The starting design is an antibody Fv modelled against a PRC-barrel domain-containing protein from Gammaproteobacteria bacterium TMED182. Its heavy chain sits across a target helix and a neighboring strand, while its light chain meets the loop that follows the helix. All structures here are predictions, and every outcome is calculated from them rather than measured.

Target sequence: MQQGDIVSIVTISGEYVGEVSEFLSDNSIRLSNPRMILSDGKGQMGFAKGICVSGVESPEEQIFMSYVFIAETNDKVANAWKEATSQIITAPKPTLVK

Starting design: VH: QVQLVQSGAEVKKPGSSVKVSCKASGYTFDDFLVHWVRQAPGQGLEWMGWIYSFMSFTQYNEKFKGRVTITADKSTSTAYMELSSLRSEDTAVYYCARKDDYELYWGQGTTVTVSS VL: DIQMTQSPSSLSASVGDRVTITCKASQNVNNNLAWYQQKPGKAPKSLISSASYLQSGVPSRFSGSGSGTDFTLTISSLQPEDFATYFCQQYHSDPRTFGQGTKVEIK

Predicted starting complex, target first:
Amino acid sequence: MQQGDIVSIVTISGEYVGEVSEFLSDNSIRLSNPRMILSDGKGQMGFAKGICVSGVESPEEQIFMSYVFIAETNDKVANAWKEATSQIITAPKPTLVK
Amino acid sequence: QVQLVQSGAEVKKPGSSVKVSCKASGYTFDDFLVHWVRQAPGQGLEWMGWIYSFMSFTQYNEKFKGRVTITADKSTSTAYMELSSLRSEDTAVYYCARKDDYELYWGQGTTVTVSS
Amino acid sequence: DIQMTQSPSSLSASVGDRVTITCKASQNVNNNLAWYQQKPGKAPKSLISSASYLQSGVPSRFSGSGSGTDFTLTISSLQPEDFATYFCQQYHSDPRTFGQGTKVEIK
């Protein structure tokens, strides 16, 4: 797990998805474009409007400290995160032709 | 090539609801992401929200929150947009647009007319 | 919300002319800007994403430039089929918002 990966972190306050900007010491991480996961308990998910009530609604970066664990975000949730944060996959991949 | 086919035009009375469908035709096996955009006569485009069919991830334009519901059916590659409590200013052409890794594909549009 | 303001609201030009349309965002949108073409009675068509990335099947006479708040769509040599209304759209933050449009008429 390294800088630039899309990761999910679980904290006592909730689950968050973002791109690793920097690993910090002492169980701390800086995420780019973090979003908080919401679930209705019935199989529907979404992103909360903000990370915290009194903070910037869509911060470009946020430090998370004392998280419970960190995991690689699955490809489907990463796709939703990319759409929510305007991360675009726009170019056709080159085709290896012989 | 993916084509998006929307349901037909509708004439509705104020206070009622409309549900527009958007079906992908052609080759679609995976989860899909669909945006809904509307255009009132003689006006610009207005984004309403999007859905990603995996776990029904949705985001709404707050202007429409409470009146709009966007859903998806993966088995038929179809997205739906339902707008309730219709008003005359909701008269518009409603477009779906599907995004995949490479392109944004637009439906043909669905005209919704709200009049008494 | 991020407001997108286009200039001009309309223009007339001859086939072969160089056409420039500008789009200004009320806040920094980095390069998260798209351009669309819409012909009367038709759905919009994607032209450019990421401010300058030409979409598949779009003629090379179309180009985009800019970043931050100021963006430009250029048609290097206007063709009869380019008669349309052009919209910019930011997708940097929700709600995604569009410019009011620029109508390009051919003399």

Binder residues carry H: for heavy or L: for light, and target residues have no prefix. Numbering is sequential along each chain.

At the helix, H:Asp31 forms a salt bridge with Lys76, while H:His35, H:Lys99 and L:Arg96 converge on Glu83. In CDR-H2, H:Phe57 lies between helix and strand, and H:Met55 makes a backbone hydrogen bond with Met45. Each mutant is made from the best design so far, the incumbent, and compared with it.

## Mutant 1

What do H:S56N, H:Q59S and L:R96H do together? The mutant ranks far lower. In the incumbent, H:Ser56 rests on Gln44, H:Gln59 grazes Phe47 and Ala84, and L:Arg96 binds both the side chain and backbone of Glu83. The mutant cannot be placed reliably, but a shorter, mostly neutral histidine would plausibly lose that salt bridge.

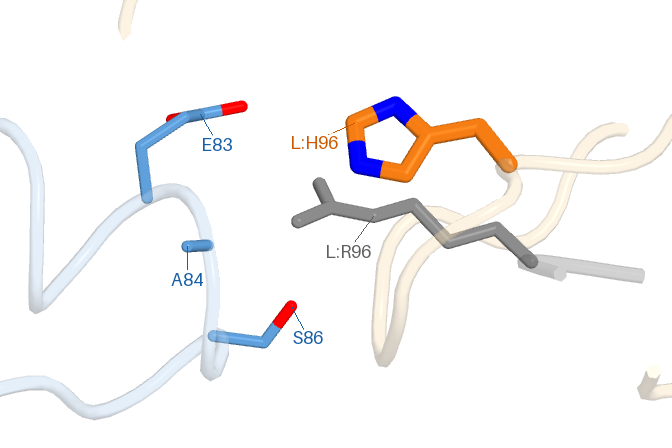
L:R96H beside Glu83, Ala84 and Ser86, with the old side chain gray, the new one orange and target residues blue. Each close-up shows one of several predicted models, with close polar atoms joined by dashes; a bond that most other predictions lack is treated as absent in the text.

## Mutant 2

How do H:F57W and H:K99R fare? The calculation strongly disfavors them. H:Phe57 nestles against Ile37, Met45, Gly46, Phe47, Val77 and Ala80, and H:Lys99 pairs with Glu83. Both substitutions add bulk while keeping similar chemistry, but without a trustworthy model of the complex, neither can be singled out.

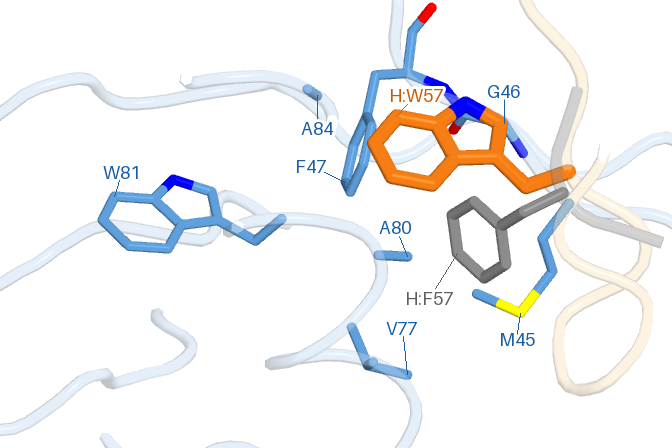
H:F57W, overlaid on the incumbent's pose, near Met45, Phe47, Val77 and Ala80.

## Mutant 3

What follows from H:D100G and H:Y102Q in CDR-H3? The pair is predicted to be harmful. H:Asp100 only brushes Ile89, whereas H:Tyr102 lies against Ala91 and Pro92. The new contacts are uncertain; glycine may loosen the loop, and glutamine lacks the ring's broad surface.

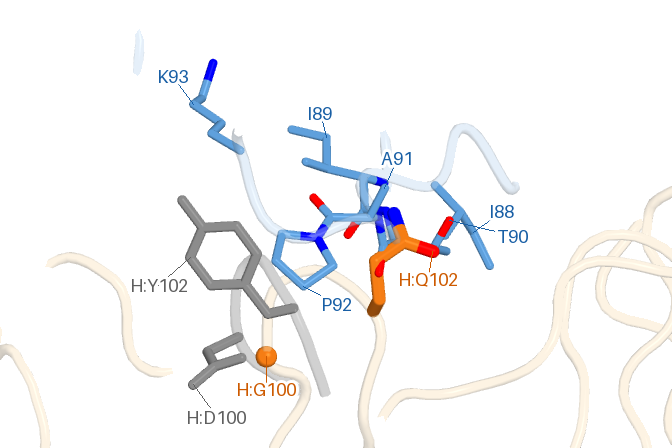
H:Y102Q and H:D100G, overlaid on the incumbent's pose, along Ile88 to Lys93.

## Mutant 4

What if H:F57W comes with L:N32M and L:S93D? This mutant scores far below the incumbent. It alters the ring between strand and helix, plus two light-chain residues that skim Ser86. No dependable pose emerges, so the contacts leave the cause open.

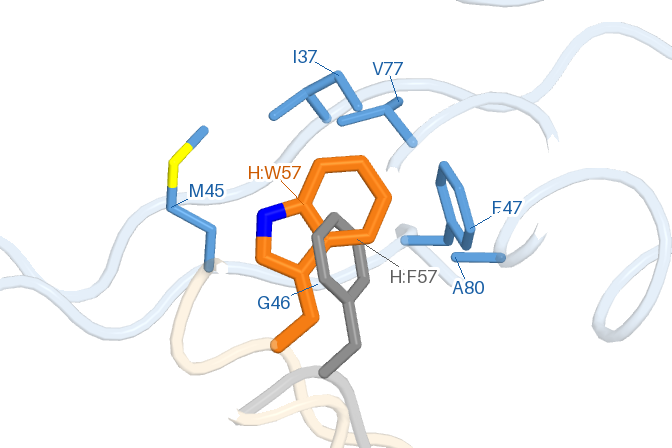
H:F57W among Ile37, Met45, Phe47, Val77 and Ala80.

## Mutant 5

Where do H:L33Y, L:Y53F and L:H92S leave the design? It probably ranks lower, and the incumbent stays. H:Leu33 touches Glu83, L:Tyr53 covers Thr90 and Ala91, and the L:His92 backbone bonds to Ser86. Tyrosine might crowd Glu83, though the mutant's placement is too uncertain to tell.

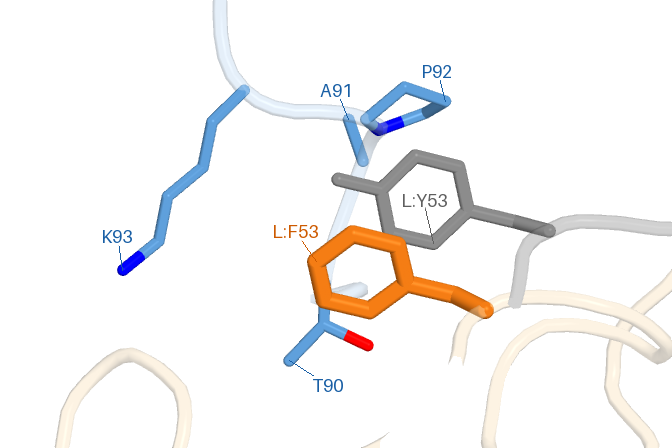
L:Y53F beside Thr90, Ala91, Pro92 and Lys93.

## Mutant 6

What is the effect of H:D31S, H:M55N and L:S49H? It is computed to be very unfavorable. Serine cannot reproduce the H:Asp31 salt bridge to Lys76, and asparagine shortens a side chain that leans on Gly43 and Met45. L:Ser49 hardly reaches Thr90. Either heavy-chain substitution could matter, but no reliable pose confirms this.

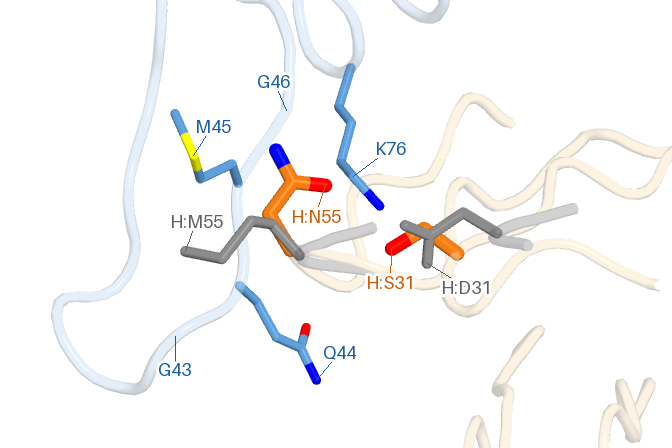
H:M55N and H:D31S, overlaid on the incumbent's pose, near Gly43, Met45 and Lys76.

## Mutant 7

How do H:L33I, H:K99R and L:N32K compare? The mutant ranks higher and becomes the incumbent. H:Ile33 still touches Glu83, and H:Arg99 keeps the Glu83 salt bridge and Ile88 contact. Where L:Asn32 skimmed Ser86, the longer lysine lies against it and hydrogen bonds to its backbone. That is a plausible source of the gain, although it is not tested alone.

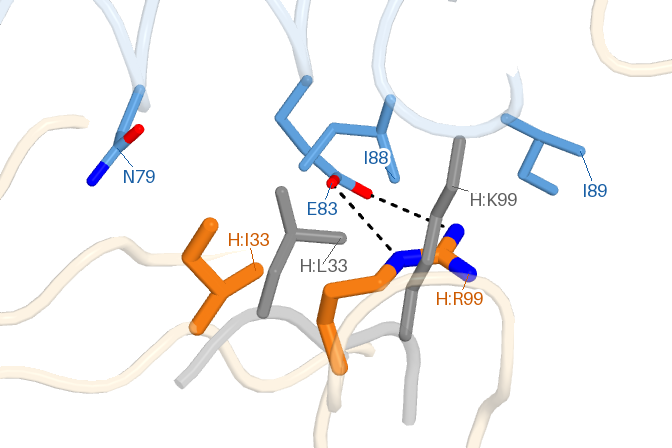
H:K99R and H:L33I near Asn79, Glu83, Ile88 and Ile89.

## Mutant 8

What happens with H:F54D and H:F57I? The calculation disfavors them. H:Asp54 adds a salt bridge to this position's contact with Lys76. However, H:Ile57 gives up Ile37 and Gly46 while picking up Val77, and the backbone bond between H:Met55 and Met45 disappears. The new charge pair apparently cannot offset a poorer fit along the strand.

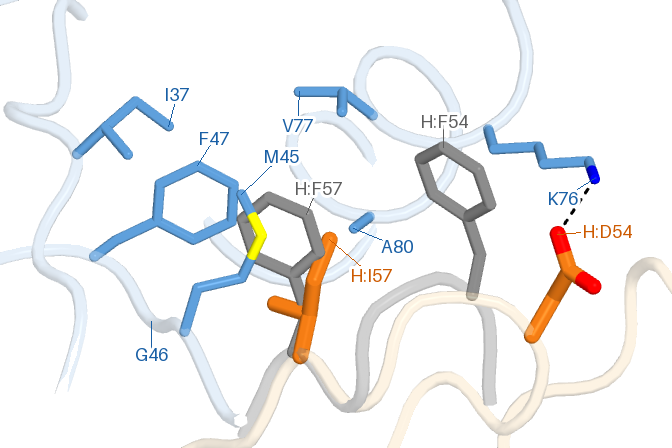
H:F57I and H:F54D with Ile37, Met45, Phe47 and Lys76.

## Mutant 9

What about H:S56T, L:S50P and L:H92F? They score below the incumbent. H:Thr56 keeps the Gln44 contact and adds a backbone bond to Met45. L:Pro50 loses a faint contact with Ile89, and L:Phe92 stays marginal at Ser86. These contacts do not readily explain the drop.

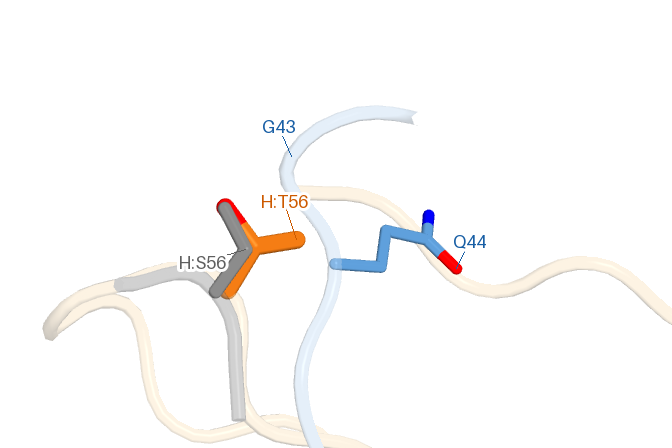
H:S56T beside Gly43 and Gln44.

## Mutant 10

How does the design respond to H:M55K and L:Y91R? The pair is predicted to be helpful, and both are carried forward. H:Lys55 preserves the backbone bond and packing with Met45, its long side chain perhaps standing in for methionine. L:Arg91 keeps the backbone bond to Ser86 but loses the tyrosine's packing against Ser86 and Ile89, and L:Tyr53 leaves Ala91. No new contact accounts for the gain.

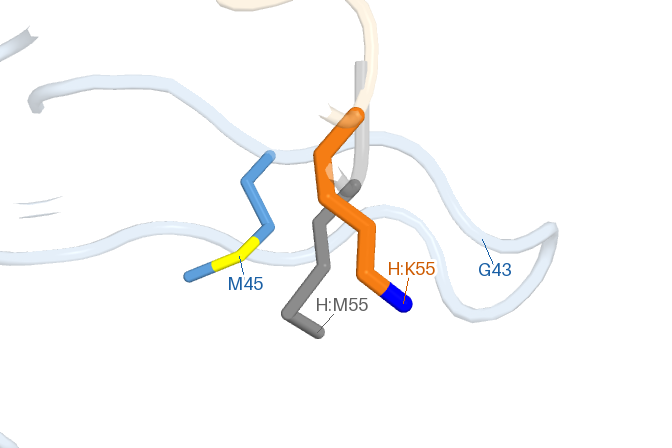
H:M55K beside Gly43 and Met45.

## Mutant 11

What comes of pairing H:F57W with L:H92K? The mutant ranks far lower. Tryptophan meets the same target residues as phenylalanine, and L:Lys92, like histidine, only grazes Glu60. Elsewhere, L:Tyr53 gains a bond to the Thr90 backbone, but H:Trp50 loses Ala80 and H:Gln59 loses Ala84. The larger ring may be lifting its neighbors off the helix.

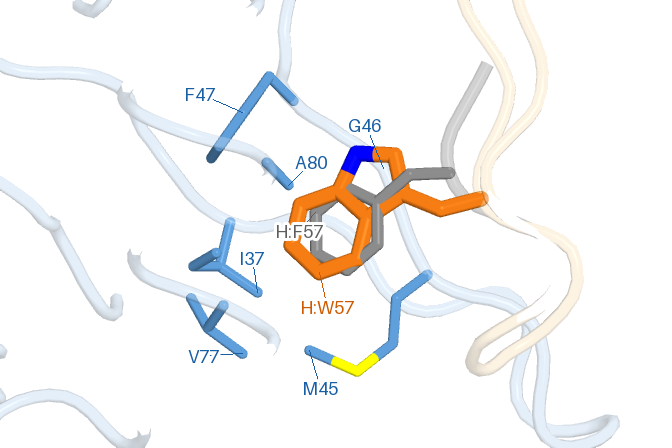
H:F57W with Ile37, Met45, Gly46, Phe47, Val77 and Ala80.

## Mutant 12

What do H:D31Y, H:F54L and H:Y102L bring? They are computed to be very unfavorable. They remove the acid and the ring that meet Lys76, along with the ring lying along Ile88 to Ala91. Both ends of the interface may suffer, though the new arrangement is unresolved.

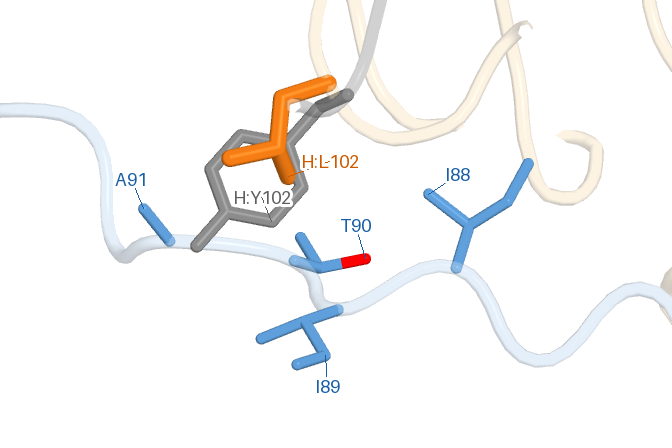
H:Y102L, overlaid on the incumbent's pose, along Ile88 to Ala91.

## Mutant 13

How do H:F57Y, L:L54K and L:R96K rank? They score far below the incumbent. Tyrosine brings a hydroxyl to the largely nonpolar site of H:Phe57, and lysine may not reach the Glu83 backbone as L:Arg96 does. L:Leu54 has no consistent target contact. Without a credible pose, these explanations remain guesses.

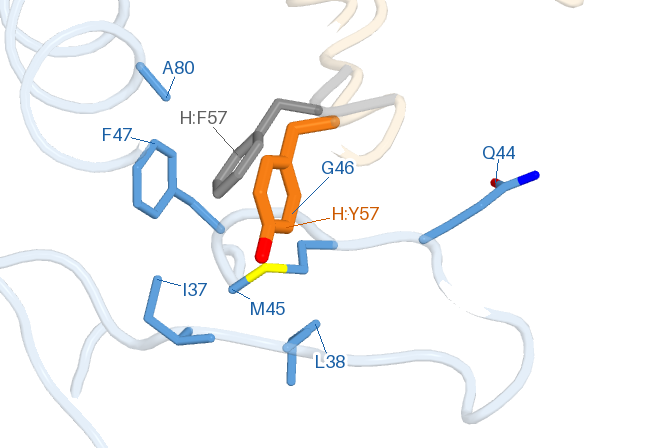
H:F57Y, overlaid on the incumbent's pose, near Ile37, Leu38, Met45 and Phe47.

## Mutant 14

And H:F57Y with H:Y52F and L:R91N? This set is also strongly disfavored by the calculation. H:Tyr52 rests on Lys76, Asn79 and Ala80, and L:Arg91 bonds to Ser86 through its backbone. The mutant's placement is again uncertain. Suspicion falls on the shared H:F57Y, but neither mutant isolates it.

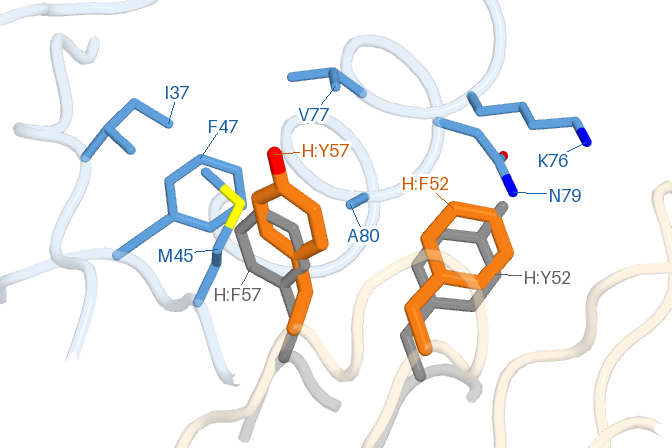
H:F57Y and H:Y52F near Met45, Phe47, Lys76, Asn79 and Ala80.

## Mutant 15

What results from H:F57Q, H:Y102F and L:S50Y? They are predicted to be very harmful. Polar glutamine replaces the ring between strand and helix, H:Tyr102 loses its hydroxyl beside the target loop, and a bulky ring replaces a serine that skims Ile88. Lost hydrophobic packing is a reasonable suspect, but the new contacts cannot be assigned.

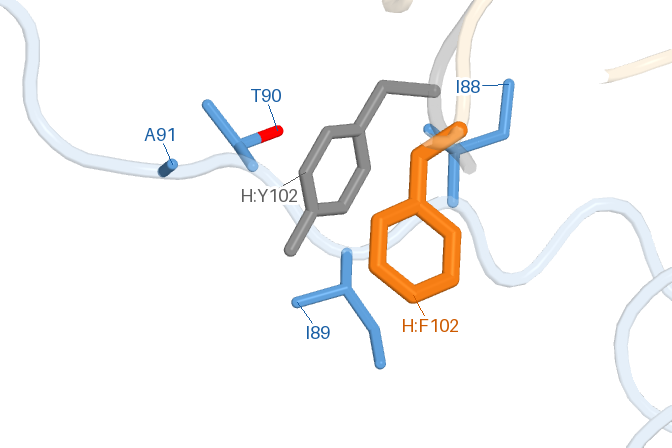
H:Y102F, overlaid on the incumbent's pose, beside Ile88, Ile89, Thr90 and Ala91.

## Mutant 16

How do the aromatic swaps H:F54Y and H:F57W turn out? The mutant ranks far lower. H:Tyr54 stays on Lys76, but H:Trp57 misses Ile37, and H:Trp50 again loses Ala80. L:Lys32 trades its bond to the Ser86 backbone for one to Gln87. As in mutant 11, the binder may sit less snugly on the helix.

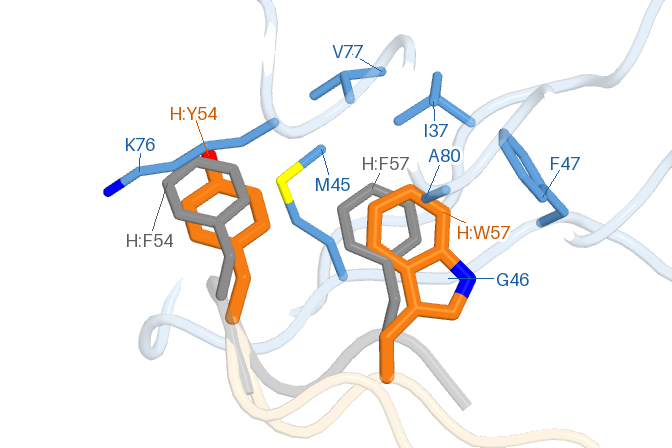
H:F57W and H:F54Y near Ile37, Met45, Phe47, Lys76 and Ala80.

## Mutant 17

What happens when H:F57W joins H:T58V and H:Y102E? The calculation favors this mutant, which becomes the incumbent. H:Trp57 retains all of phenylalanine's partners. Where H:Thr58 only brushed Met45, H:Val58 bonds to it backbone to backbone and rests on Gln44. H:Ser56 also gains a backbone bond to Met45, and H:Gln59 leaves Ala84 to lie against Phe47 and bond to its backbone. H:Glu102 gives up Ala91 but keeps Ile88 to Thr90 and bonds to the Thr90 backbone.

Valine suits extended strands, so closer strand pairing may be what accommodates tryptophan here. The three contributions cannot be separated, however.

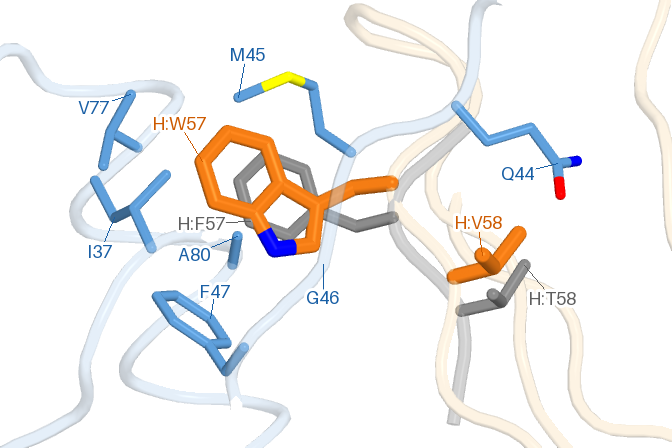
H:F57W and H:T58V with Ile37, Gln44, Met45, Phe47 and Ala80.

## Mutant 18

What do H:H35A, H:S56W and L:K32Q do? They score far below the incumbent. H:Ala35 loses histidine's hydrogen bond to Glu83. H:Trp56 still touches Gln44 and L:Gln32 still touches Ser86, but their respective bonds to the Met45 and Ser86 backbones vanish. H:Tyr52 also loses a bond to Asn79, and H:Glu102 loses its Ile88 contact and Thr90 bond, suggesting a general loosening.

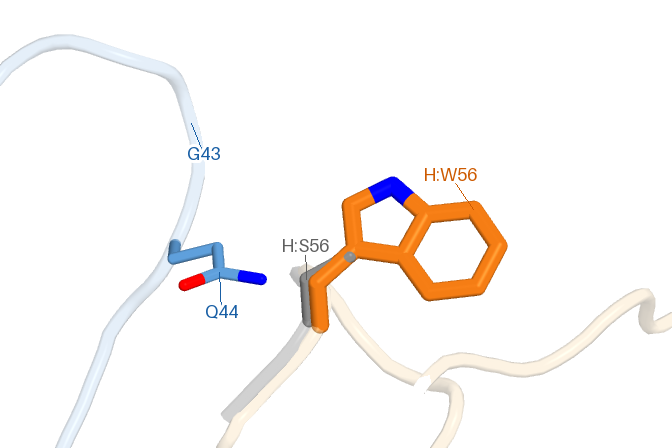
H:S56W beside Gly43 and Gln44.

## The final design

Mutant 17 is the best design overall and ranks far higher than the start, with a confidently predicted interface. It carries H:L33I, H:M55K, H:F57W, H:T58V, H:K99R, H:Y102E, L:N32K and L:Y91R.

Final sequence: VH: QVQLVQSGAEVKKPGSSVKVSCKASGYTFDDFIVHWVRQAPGQGLEWMGWIYSFKSWVQYNEKFKGRVTITADKSTSTAYMELSSLRSEDTAVYYCARRDDEELYWGQGTTVTVSS VL: DIQMTQSPSSLSASVGDRVTITCKASQNVNNKLAWYQQKPGKAPKSLISSASYLQSGVPSRFSGSGSGTDFTLTISSLQPEDFATYFCQQRHSDPRTFGQGTKVEIK

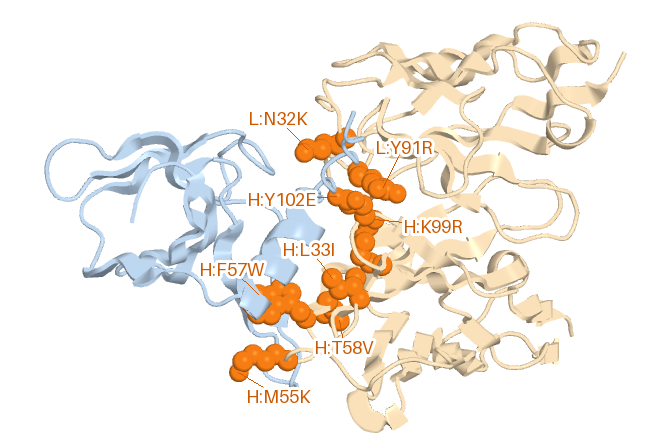
The whole final complex, with the target pale blue, the binder pale orange and side chains that differ from the start as orange spheres.

## What this target wants

The predictions favor a CDR-H2 that pairs with the target strand, with the backbones of H:Lys55, H:Ser56 and H:Val58 bonding to Met45. At H:57 they favor a large hydrophobic ring against Ile37, Met45 to Phe47, Val77 and Ala80. Phenylalanine serves, while tryptophan ranks higher only alongside H:Val58 and H:Glu102.

On the helix, they favor positive charges and hydrogen-bond donors around Glu83, supplied by H:His35, H:Arg99 and L:Arg96, with aliphatic H:Ile33 beside them. Acidic H:Asp31 faces Lys76, and the rings of H:Trp50, H:Tyr52 and H:Phe54 cover the helix surface. Along the following loop, the favored side chains reach the target backbone, as L:Lys32 does at Ser86 and H:Glu102 at Thr90.

Because every mutant combines substitutions, the cautions are inferences. The predictions argue against isoleucine, glutamine or tyrosine at H:57, great bulk at H:56, and removing the polar partners of Lys76 or Glu83. They also disfavor gaining a salt bridge at the expense of backbone pairing with Met45.